# Fitting a nanobody to a Campylobacter YopX domain protein

How do you grip a surface where greasy side chains lie among charged ones? A binder has to cover the hydrocarbon without leaving a buried charge unpartnered. That is the problem at this site on a YopX protein domain-containing protein from Campylobacter, where loops and strands mix aromatic rings and leucines with arginines, lysines and acids. Nothing here is measured: every structure and outcome is a computed prediction.

The target: MKLKDFDFRIADKEKARDYIYHFDPKKFMEKMLIDTSLYETLELELWSGVCDKRGFRIYEGDIIECEAKITGLYKKVRGSVIFKDRCFYVLVNKDIYKLNTLLNIKLLGNIHEKKELLKD

The starting nanobody: QVQLVETGGGLVQAGGSLRLSCATSGFTYSIYLMGWYRQAPGKERELVASIDSEGFRLYADSVKGRFTISRDNAKNTISLEMNSLKPDDTAVYYCNINSYSNPGEENWGQGTQVTVSS

Here is the predicted structure of the unmutated complex.
């Protein structure tokens, strides 16, 4: 992977309700130099390589609505994006679906700011 | 409140060019997605192009290579340069902005008519 093709965001578990950081090298390095406890609270969230129809990039920790094939039929589901075993999935309750098999992806929010969307 | 104003529409002959502009104000989003959509009579509104706050661009297949979306940070505007226009590009063009944190909220302009004659 060339560095120019790599994308991710930074989430702060303790401050995620206030904001989500997209990658900003200067801002990220300044935070790391000032607060070494960030190793315990910051999480790297990878870009899945997928965009929704509007052009929103879909990252780990995003909450999406999409259509998944269940028993031969596409059904509307909602879940959070996870990275597991080198693949991106959507976690719907306790079931996972490969992200690259899903249709009509629509970004709804993320687990840091809109976690209540998953309690539907 | 977020305000969006589209300009630059008009009547043009097939093969011609137009440049649409969208002036934006009243938003405080640090992470956003802006886009141009269009709606022809009797059709649903469709995405034409989008650009995010990091400069990532997405184009509809029907306009790739002919249309270019760009952002001017100094003027708080986004633009759609439309080249090699076809009669099928005839539509009302709308600008919109979405917050990444609340992407279900949509902010639309009034639209600008683009008419491509043969």
């Amino acid at each position: 992977m060339k560095l120019k093709d790599f994308d991710f965001r930074i989430a702060d578990k303790e401050k995620a309700r206030d904001y989500i950081y997209h990658f900003d090298p200067k801002k990220f390095m300044e935070k790391m130099l000032i607060d070494t406890s960030l190793y315990e609270t910051l999480e790297l969230e990878l870009w899945s390589g997928v965009c929704d129809k509007r052009g929103f990039r879909i990252y780990e920790g995003d909450i999406i609505e999409c259509e998944a094939k269940i028993t031969g039929l596409y059904k509307k589901v909602r879940g959070s994006v996870i990275f597991k075993d080198r693949c991106f999935y959507v976690l719907v309750n306790k079931d996972i679906y490969k992200l690259n098999t899903l249709l009509n992806i629509k970004l709804l929010g993320n687990i840091h700011e809109k976690k209540e969307l998953l309690k539907d | 409140q977020v305000q969006l104003v589209e300009t630059g529409g008009g009547l043009v002959q097939a093969g011609g060019s137009l440049r649409l502009s969208c002036a934006t104000s009243g938003f405080t989003y640090s992470i956003y997605l802006m886009g141009w959509y269009r709606q022809a009579p009797g059709k649903e509104r469709e995405l034409v192009a989008s650009i995010d706050s990091e400069g990532f661009r997405l184009y509809a297949d029907s306009v790739k290579g002919r249309f270019t979306i760009s952002r001017d940070n100094a003027k708080n505007t986004i633009s759609l340069e439309m080249n090699s226009l076809k009669p099928d590009d005839t539509a009302v063009y709308y600008c919109n902005i979405n917050s990444y944190s609340n992407p279900g909220e949509e902010n639309w302009g009034q639209g600008t008519q683009v008419t491509v004659s043969s």

Numbering runs sequentially along each chain, not by an antibody scheme. In the starting model, the binder's CDR3 loop gathers around target Phe56, CDR1 reaches target Ile20 and His22, and CDR2 meets target Arg57. This design begins as the current lead, which only a predicted improvement replaces.

## 1. L33R/D52E

The L33R/D52E variant's affinity probably sinks below the current lead's. Binder Leu33 lies against target Arg54, Gly55 and Phe56, while binder Asp52 forms a salt bridge with target Arg57. The variant cannot be placed reliably; added positive charge or a longer acid could be responsible.

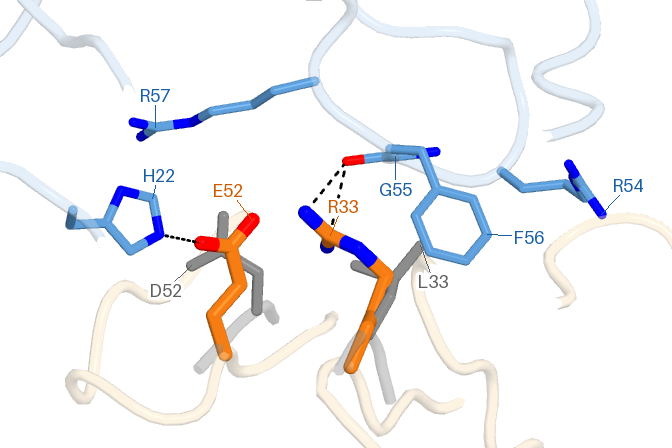
L33R/D52E near target Arg54, Phe56 and Arg57, with old side chains gray, new ones orange and target residues blue. Here and below, any dashes link polar atoms that lie close in one sampled model; some don't hold up in repeat predictions, and the text doesn't count them.

## 2. I31E/Y100P

The bottom line on I31E/Y100P is poorer predicted binding. Binder Ile31 touches target Ile20 and His22. Binder Tyr100 meets target Phe56, Tyr59 and Leu107 and hydrogen-bonds to the Arg57 backbone. No dependable pose emerges, perhaps because both mutations give up hydrophobic surface.

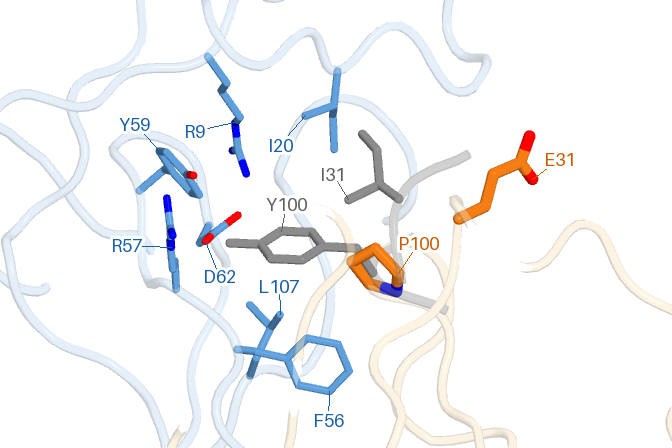
I31E/Y100P with target Ile20, Phe56, Arg57 and Tyr59.

## 3. L33I/S99L

Carrying L33I/S99L, the binder forms a weaker predicted interaction than the current lead. Binder Leu33 rests on target Phe56, which binder Ser99 only grazes. The new contacts are uncertain, but altered branching or extra bulk may fit badly around that ring.

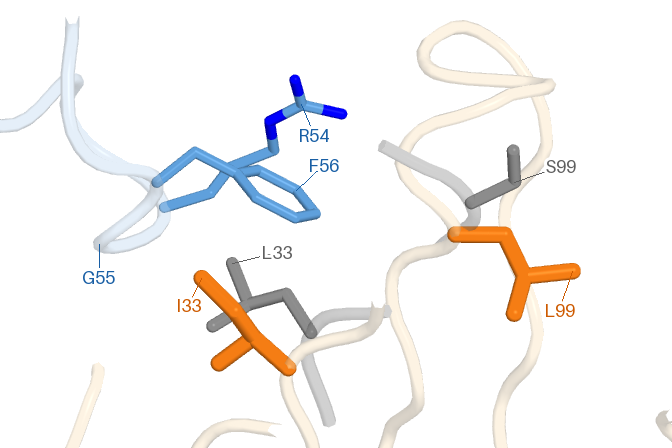
L33I/S99L with target Arg54, Gly55 and Phe56.

## 4. F56S/L58N

In the F56S/L58N variant, the modelled interaction weakens. The binder's own Phe56, in CDR2, covers target Cys51 and Arg57, and its Leu58 covers target Gly55. Polar replacements plausibly sacrifice that packing, though their placement is unresolved.

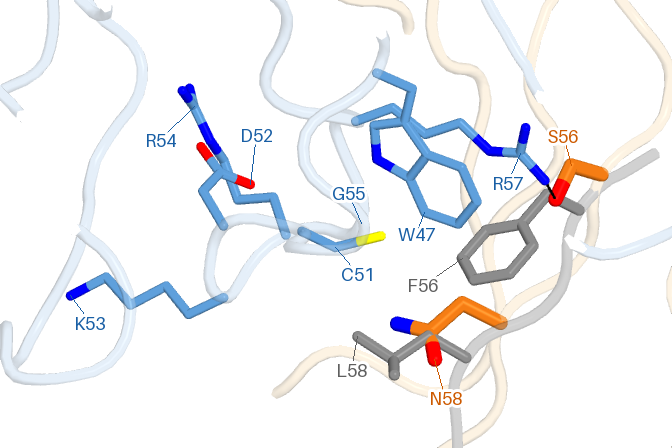
F56S/L58N with target Cys51, Gly55 and Arg57.

## 5. S99G

Following S99G, we expect the binder to hold the target more weakly. Binder Ser99 hardly reaches target Phe56, and the variant has no trustworthy pose, so contacts do not explain this. Glycine may make CDR3 too flexible.

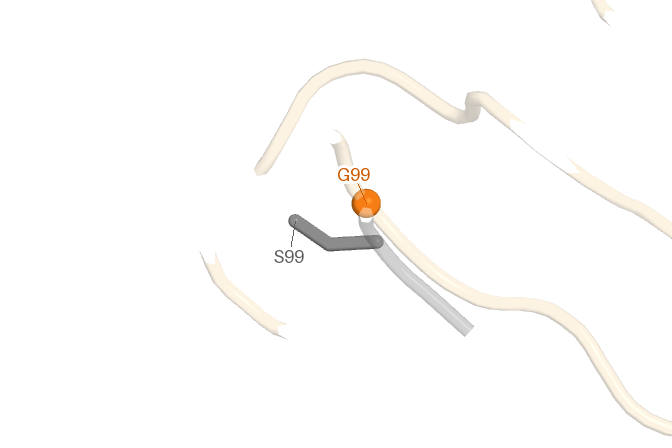
S99G, with no target residue close enough to draw.

## 6. I31L/E54P

Given I31L/E54P, the model expects improved binding. Binder Leu31 keeps target Ile20 but lets go of His22. In CDR2, where Glu54 only skims target His22 and Phe23, Pro54 settles against the histidine. Proline may also steady the loop, though we cannot separate the two mutations. Both enter the current lead.

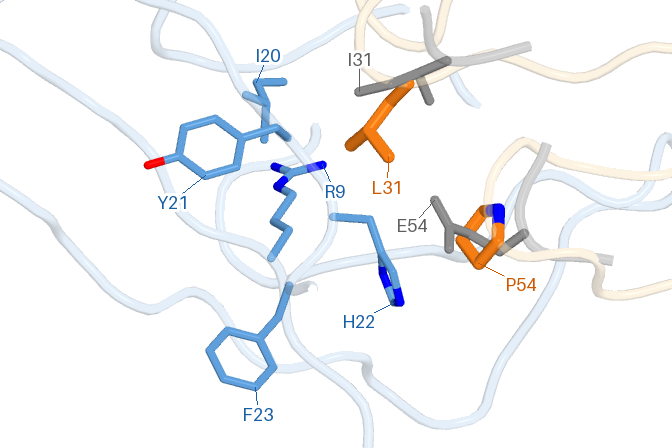
I31L/E54P with target Ile20, His22 and Phe23.

## 7. S50P/S101G

The S50P/S101G variant's affinity probably falls far below the current lead's. Binder Ser50 brushes target Arg54 and Gly55, and binder Ser101 hydrogen-bonds to target Glu113. Without a reliable new pose, we can only suspect the missing hydroxyl or a backbone distorted by proline.

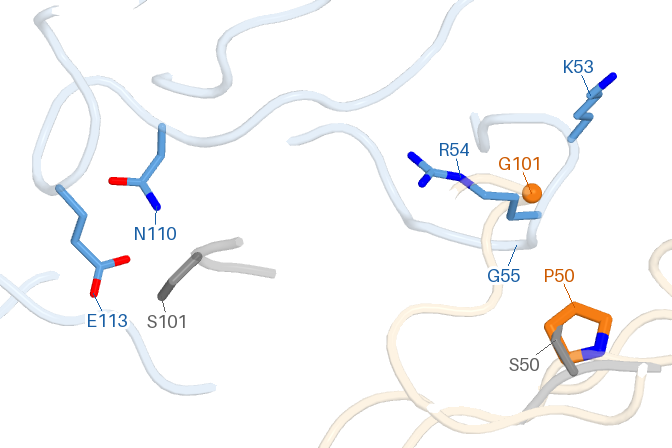
S50P/S101G laid onto the earlier design's pose, with target Arg54, Gly55 and Glu113.

## 8. N98D/Y100F

For N98D/Y100F, the bottom line is much poorer predicted binding. Binder Asn98 and Tyr100 both lean on target Phe56. The variant's arrangement is uncertain, but even similar shapes can differ chemically: aspartate may bury a charge, and phenylalanine lacks tyrosine's hydroxyl.

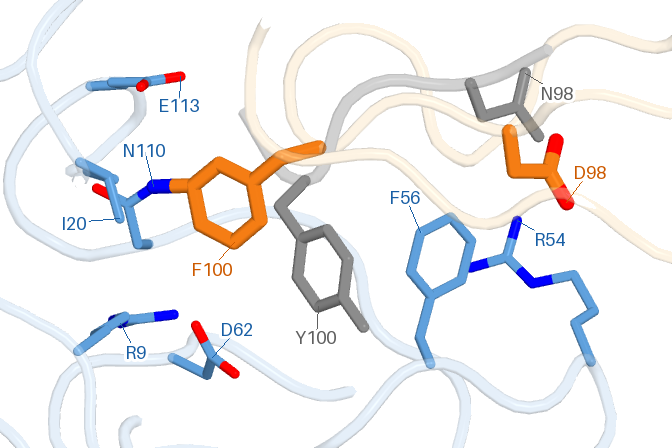
N98D/Y100F with target Arg9, Arg54, Phe56 and Asp62.

## 9. F56W/Y100D

With F56W/Y100D, the binder forms a far weaker modelled interaction than the current lead. Binder Phe56 and Tyr100 both contact target Arg57, and neither replacement can be confidently located. Tryptophan may crowd CDR2, while aspartate seems ill suited to tyrosine's place beside target Phe56 and Leu107.

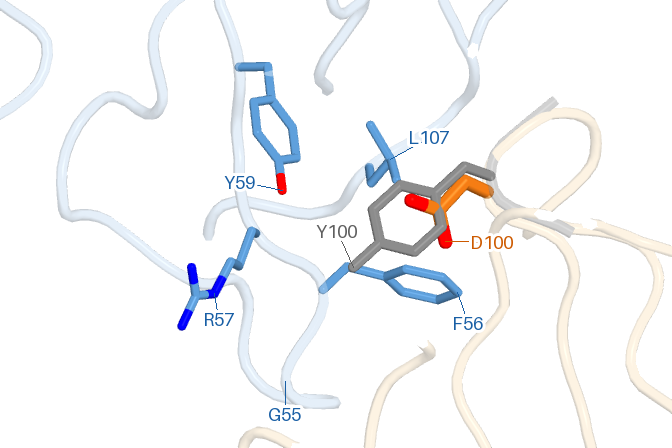
Y100D with target Phe56, Arg57, Tyr59 and Leu107.

## 10. L31N/N98G

In the L31N/N98G variant, the predicted interaction strengthens. Both binder positions actually touch less: 31 leaves target Ile20, and 98 now only grazes target Phe56 and Arg54. Elsewhere, however, binder Tyr37 and Asn96 gain hydrogen bonds to target Arg54, and binder Leu58 reaches target Cys51. Perhaps removing a side chain lets the surfaces reseat. The pair is carried forward.

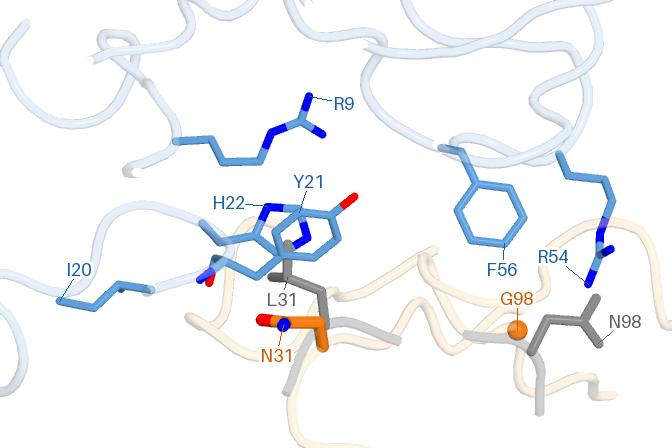
L31N/N98G with target Ile20, His22, Arg54 and Phe56.

## 11. P54Q/N102S

Following P54Q/N102S, the nanobody is predicted to bind more weakly. Binder Gln54 retains proline's contact with target His22. In CDR3, Ser102 loses the packing and hydrogen bond that Asn102 makes with target Lys114, possibly because it is too short. Binder Asn96 also loses its bond to target Arg54.

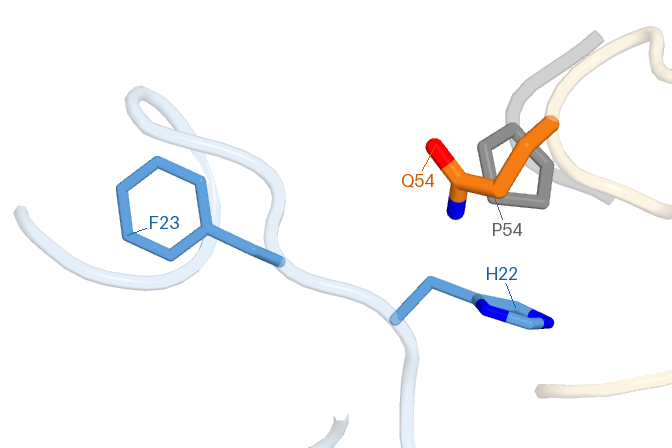
P54Q with target His22 and Phe23.

## 12. N31R/S101E

Given N31R/S101E, the model expects essentially unaltered binding. Unlike the loosely engaged Asn31, binder Arg31 lies on target Tyr21 and pairs with Glu113, but it also approaches the target's positive Arg9. Binder position 101 loses its hydrogen bond to that same glutamate. Gains and costs may cancel, and the current lead stays.

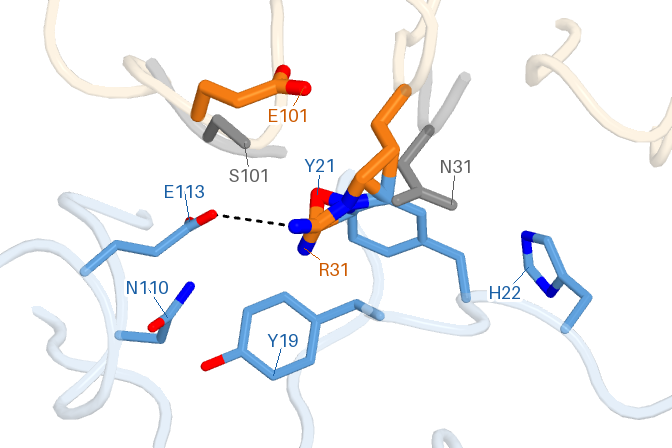
N31R/S101E with target Tyr21, His22 and Glu113.

## 13. G98L/N102Y

The G98L/N102Y variant's affinity probably drops below the current lead's. Binder Leu98 presses on target Arg54 and Phe56, which glycine barely reaches, and binder Tyr102 stays against target Lys114. But the hydrogen bonds from binder positions 96 and 102 disappear, suggesting that added packing does not repay them.

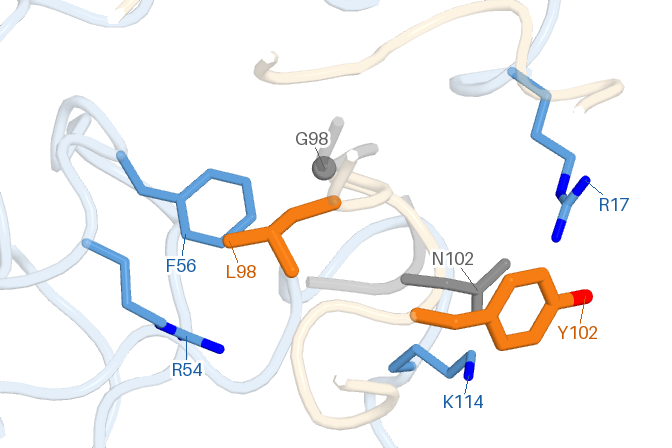
G98L/N102Y with target Arg54, Phe56 and Lys114.

## 14. I97L/Y100K

The verdict on I97L/Y100K is much poorer predicted binding. Binder Lys100 keeps target Phe56 but loses tyrosine's contacts with His22, Arg57 and Leu107, including the backbone hydrogen bond. Binder position 97 is peripheral either way. The missing ring is a likely cause, though this trial does not isolate it.

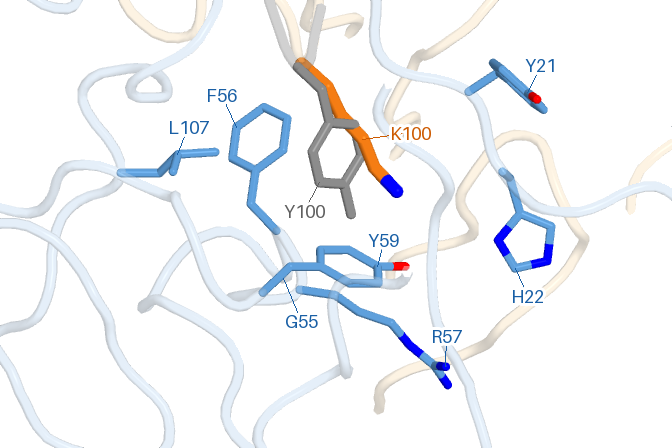
Y100K with target His22, Phe56, Arg57 and Leu107.

## 15. Y100S

Carrying Y100S alone, the binder makes a weaker computed interaction than the current lead. Serine merely skims target Phe56 and Leu107, and the bond to the target's Arg57 backbone goes. Here the loss traces to one position, where tyrosine apparently fills space that serine cannot.

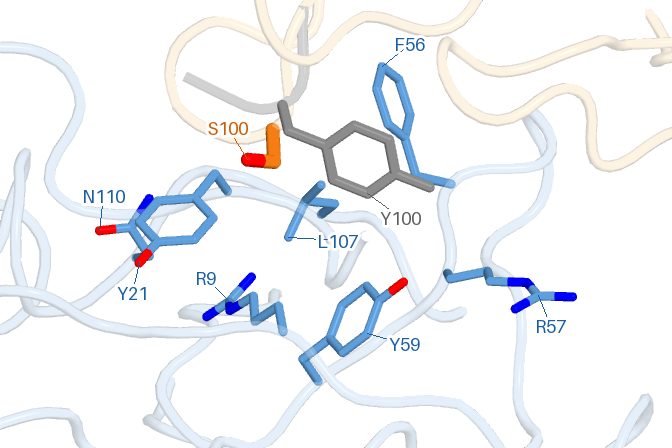
Y100S with target Phe56, Arg57 and Leu107.

## 16. P54S/N96F

In the P54S/N96F variant, the predicted interaction is roughly preserved. Binder position 54 trades packing against target His22 for a hydrogen bond to Arg57, while binder position 96 gives up its bond to target Arg54. The exchange may be about even, and neither mutation is kept.

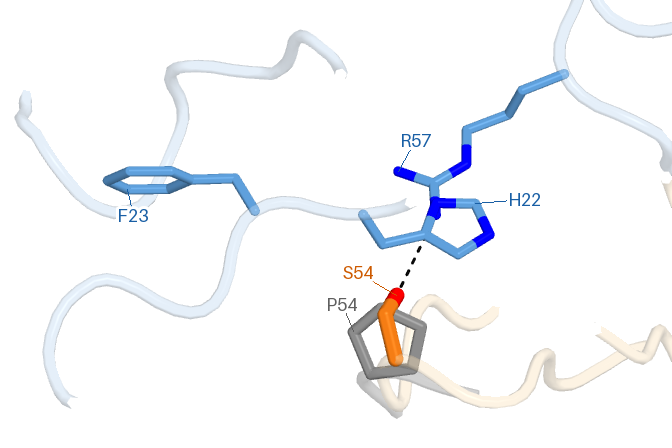
P54S with target His22, Phe23 and Arg57.

## 17. N31Y

Following N31Y, the nanobody is predicted to bind more strongly. Where binder Asn31 only brushes target His22, tyrosine spreads across Ile20, Tyr21 and His22. Its broad ring seems to suit this loop well enough to outweigh losses elsewhere, including binder Tyr37's bond to target Arg54. Tyr31 joins the current lead.

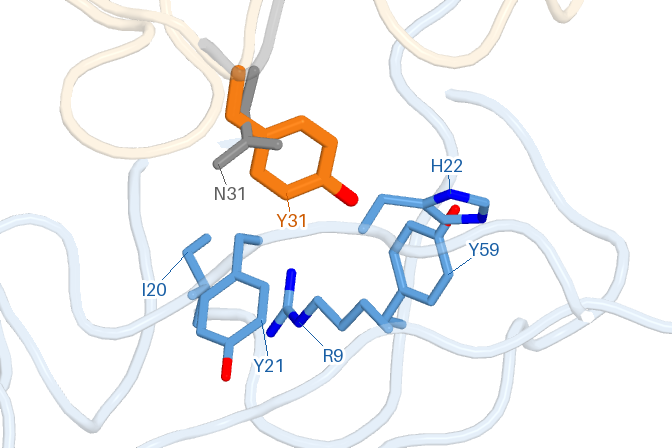
N31Y with target Ile20, Tyr21 and His22.

## 18. P54T/P103M

Given P54T/P103M, the model expects greatly diminished binding. Binder Thr54 slips away from target His22. Binder Met103 keeps target Phe56, Leu107 and Leu108, but loses Gly109 and the backbone hydrogen bond to Arg54. The prolines may hold useful loop shapes, and new salt bridges from binder Glu105 do not compensate.

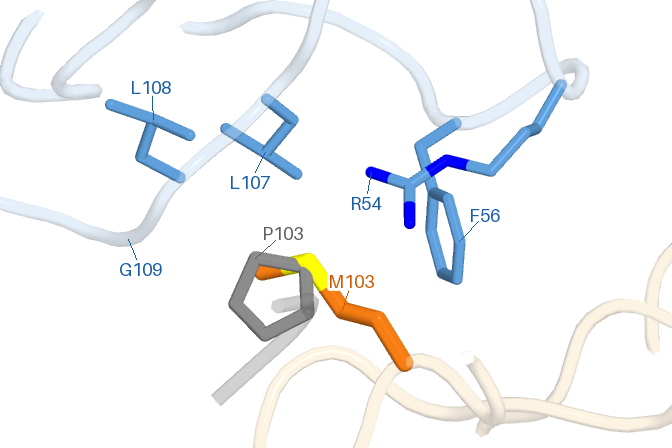
P103M with target Arg54, Phe56, Leu107 and Gly109.

## 19. G98R/S101R

The G98R/S101R variant's affinity probably sinks far below the current lead's. Binder Arg101 replaces serine's hydrogen bond to target Glu113 with a salt bridge. But binder Arg98 puts bulk and like charge against target Arg54, which loses its bond to binder Asn96. Crowding and repulsion plausibly dominate.

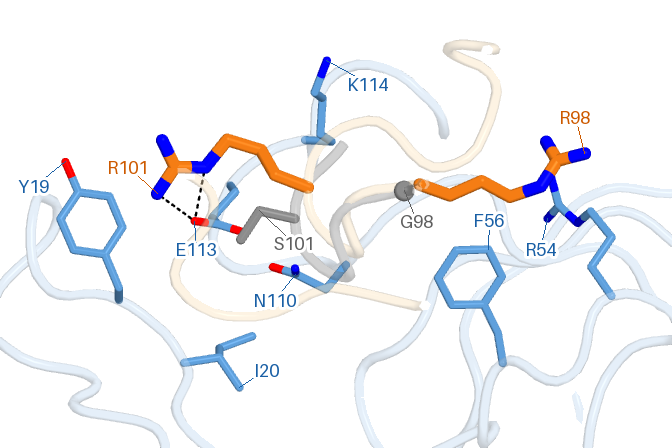
G98R/S101R with target Arg54, Phe56 and Glu113.

## What this target wants

The best design comes from trial 17 and carries I31Y/E54P/N98G relative to the start. Its predicted binding is far better, although the modelled interface is only moderately certain.

Its sequence: QVQLVETGGGLVQAGGSLRLSCATSGFTYSYYLMGWYRQAPGKERELVASIDSPGFRLYADSVKGRFTISRDNAKNTISLEMNSLKPDDTAVYYCNIGSYSNPGEENWGQGTQVTVSS

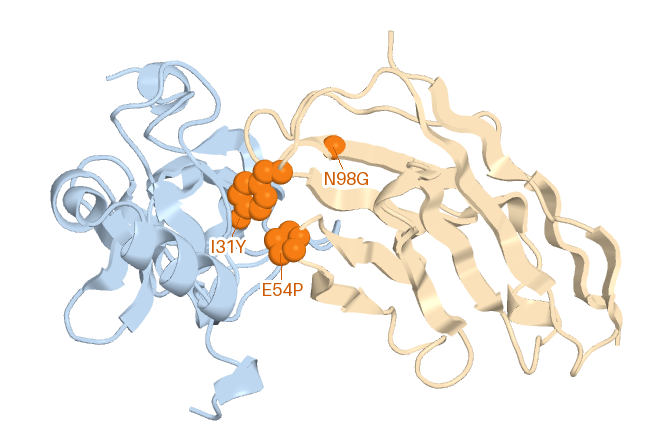
The final complex, with the target pale blue, the binder pale orange and side chains that differ from the start as orange spheres.

The predictions favor a CDR3 that covers target Phe56 with Tyr100 and Pro103, which also hydrogen-bond to target Arg57 and Arg54, respectively. Around them, neutral binder residues Asn96, Ser101 and Asn102 bond to the target's charged Arg54, Glu113 and Lys114, though Asn96 and Ser101 can each be exchanged alongside another mutation.

Outside CDR3, they favor an aromatic Tyr31 on the target's Ile20 to His22 loop, with binder Pro54 alongside. Hydrophobic binder residues Leu33, Leu47 and Phe56 cover the target's Arg54 to Arg57 stretch.

They disfavor replacing binder Tyr100 or putting glycine at 99. Judging from paired mutations only, they also disfavor bulk or charge at binder position 98 and the loss of Asn102 or Pro103. In these models, the target prefers rings on its nonpolar patches, hydrogen-bond partners for its charges, and room around its Arg54.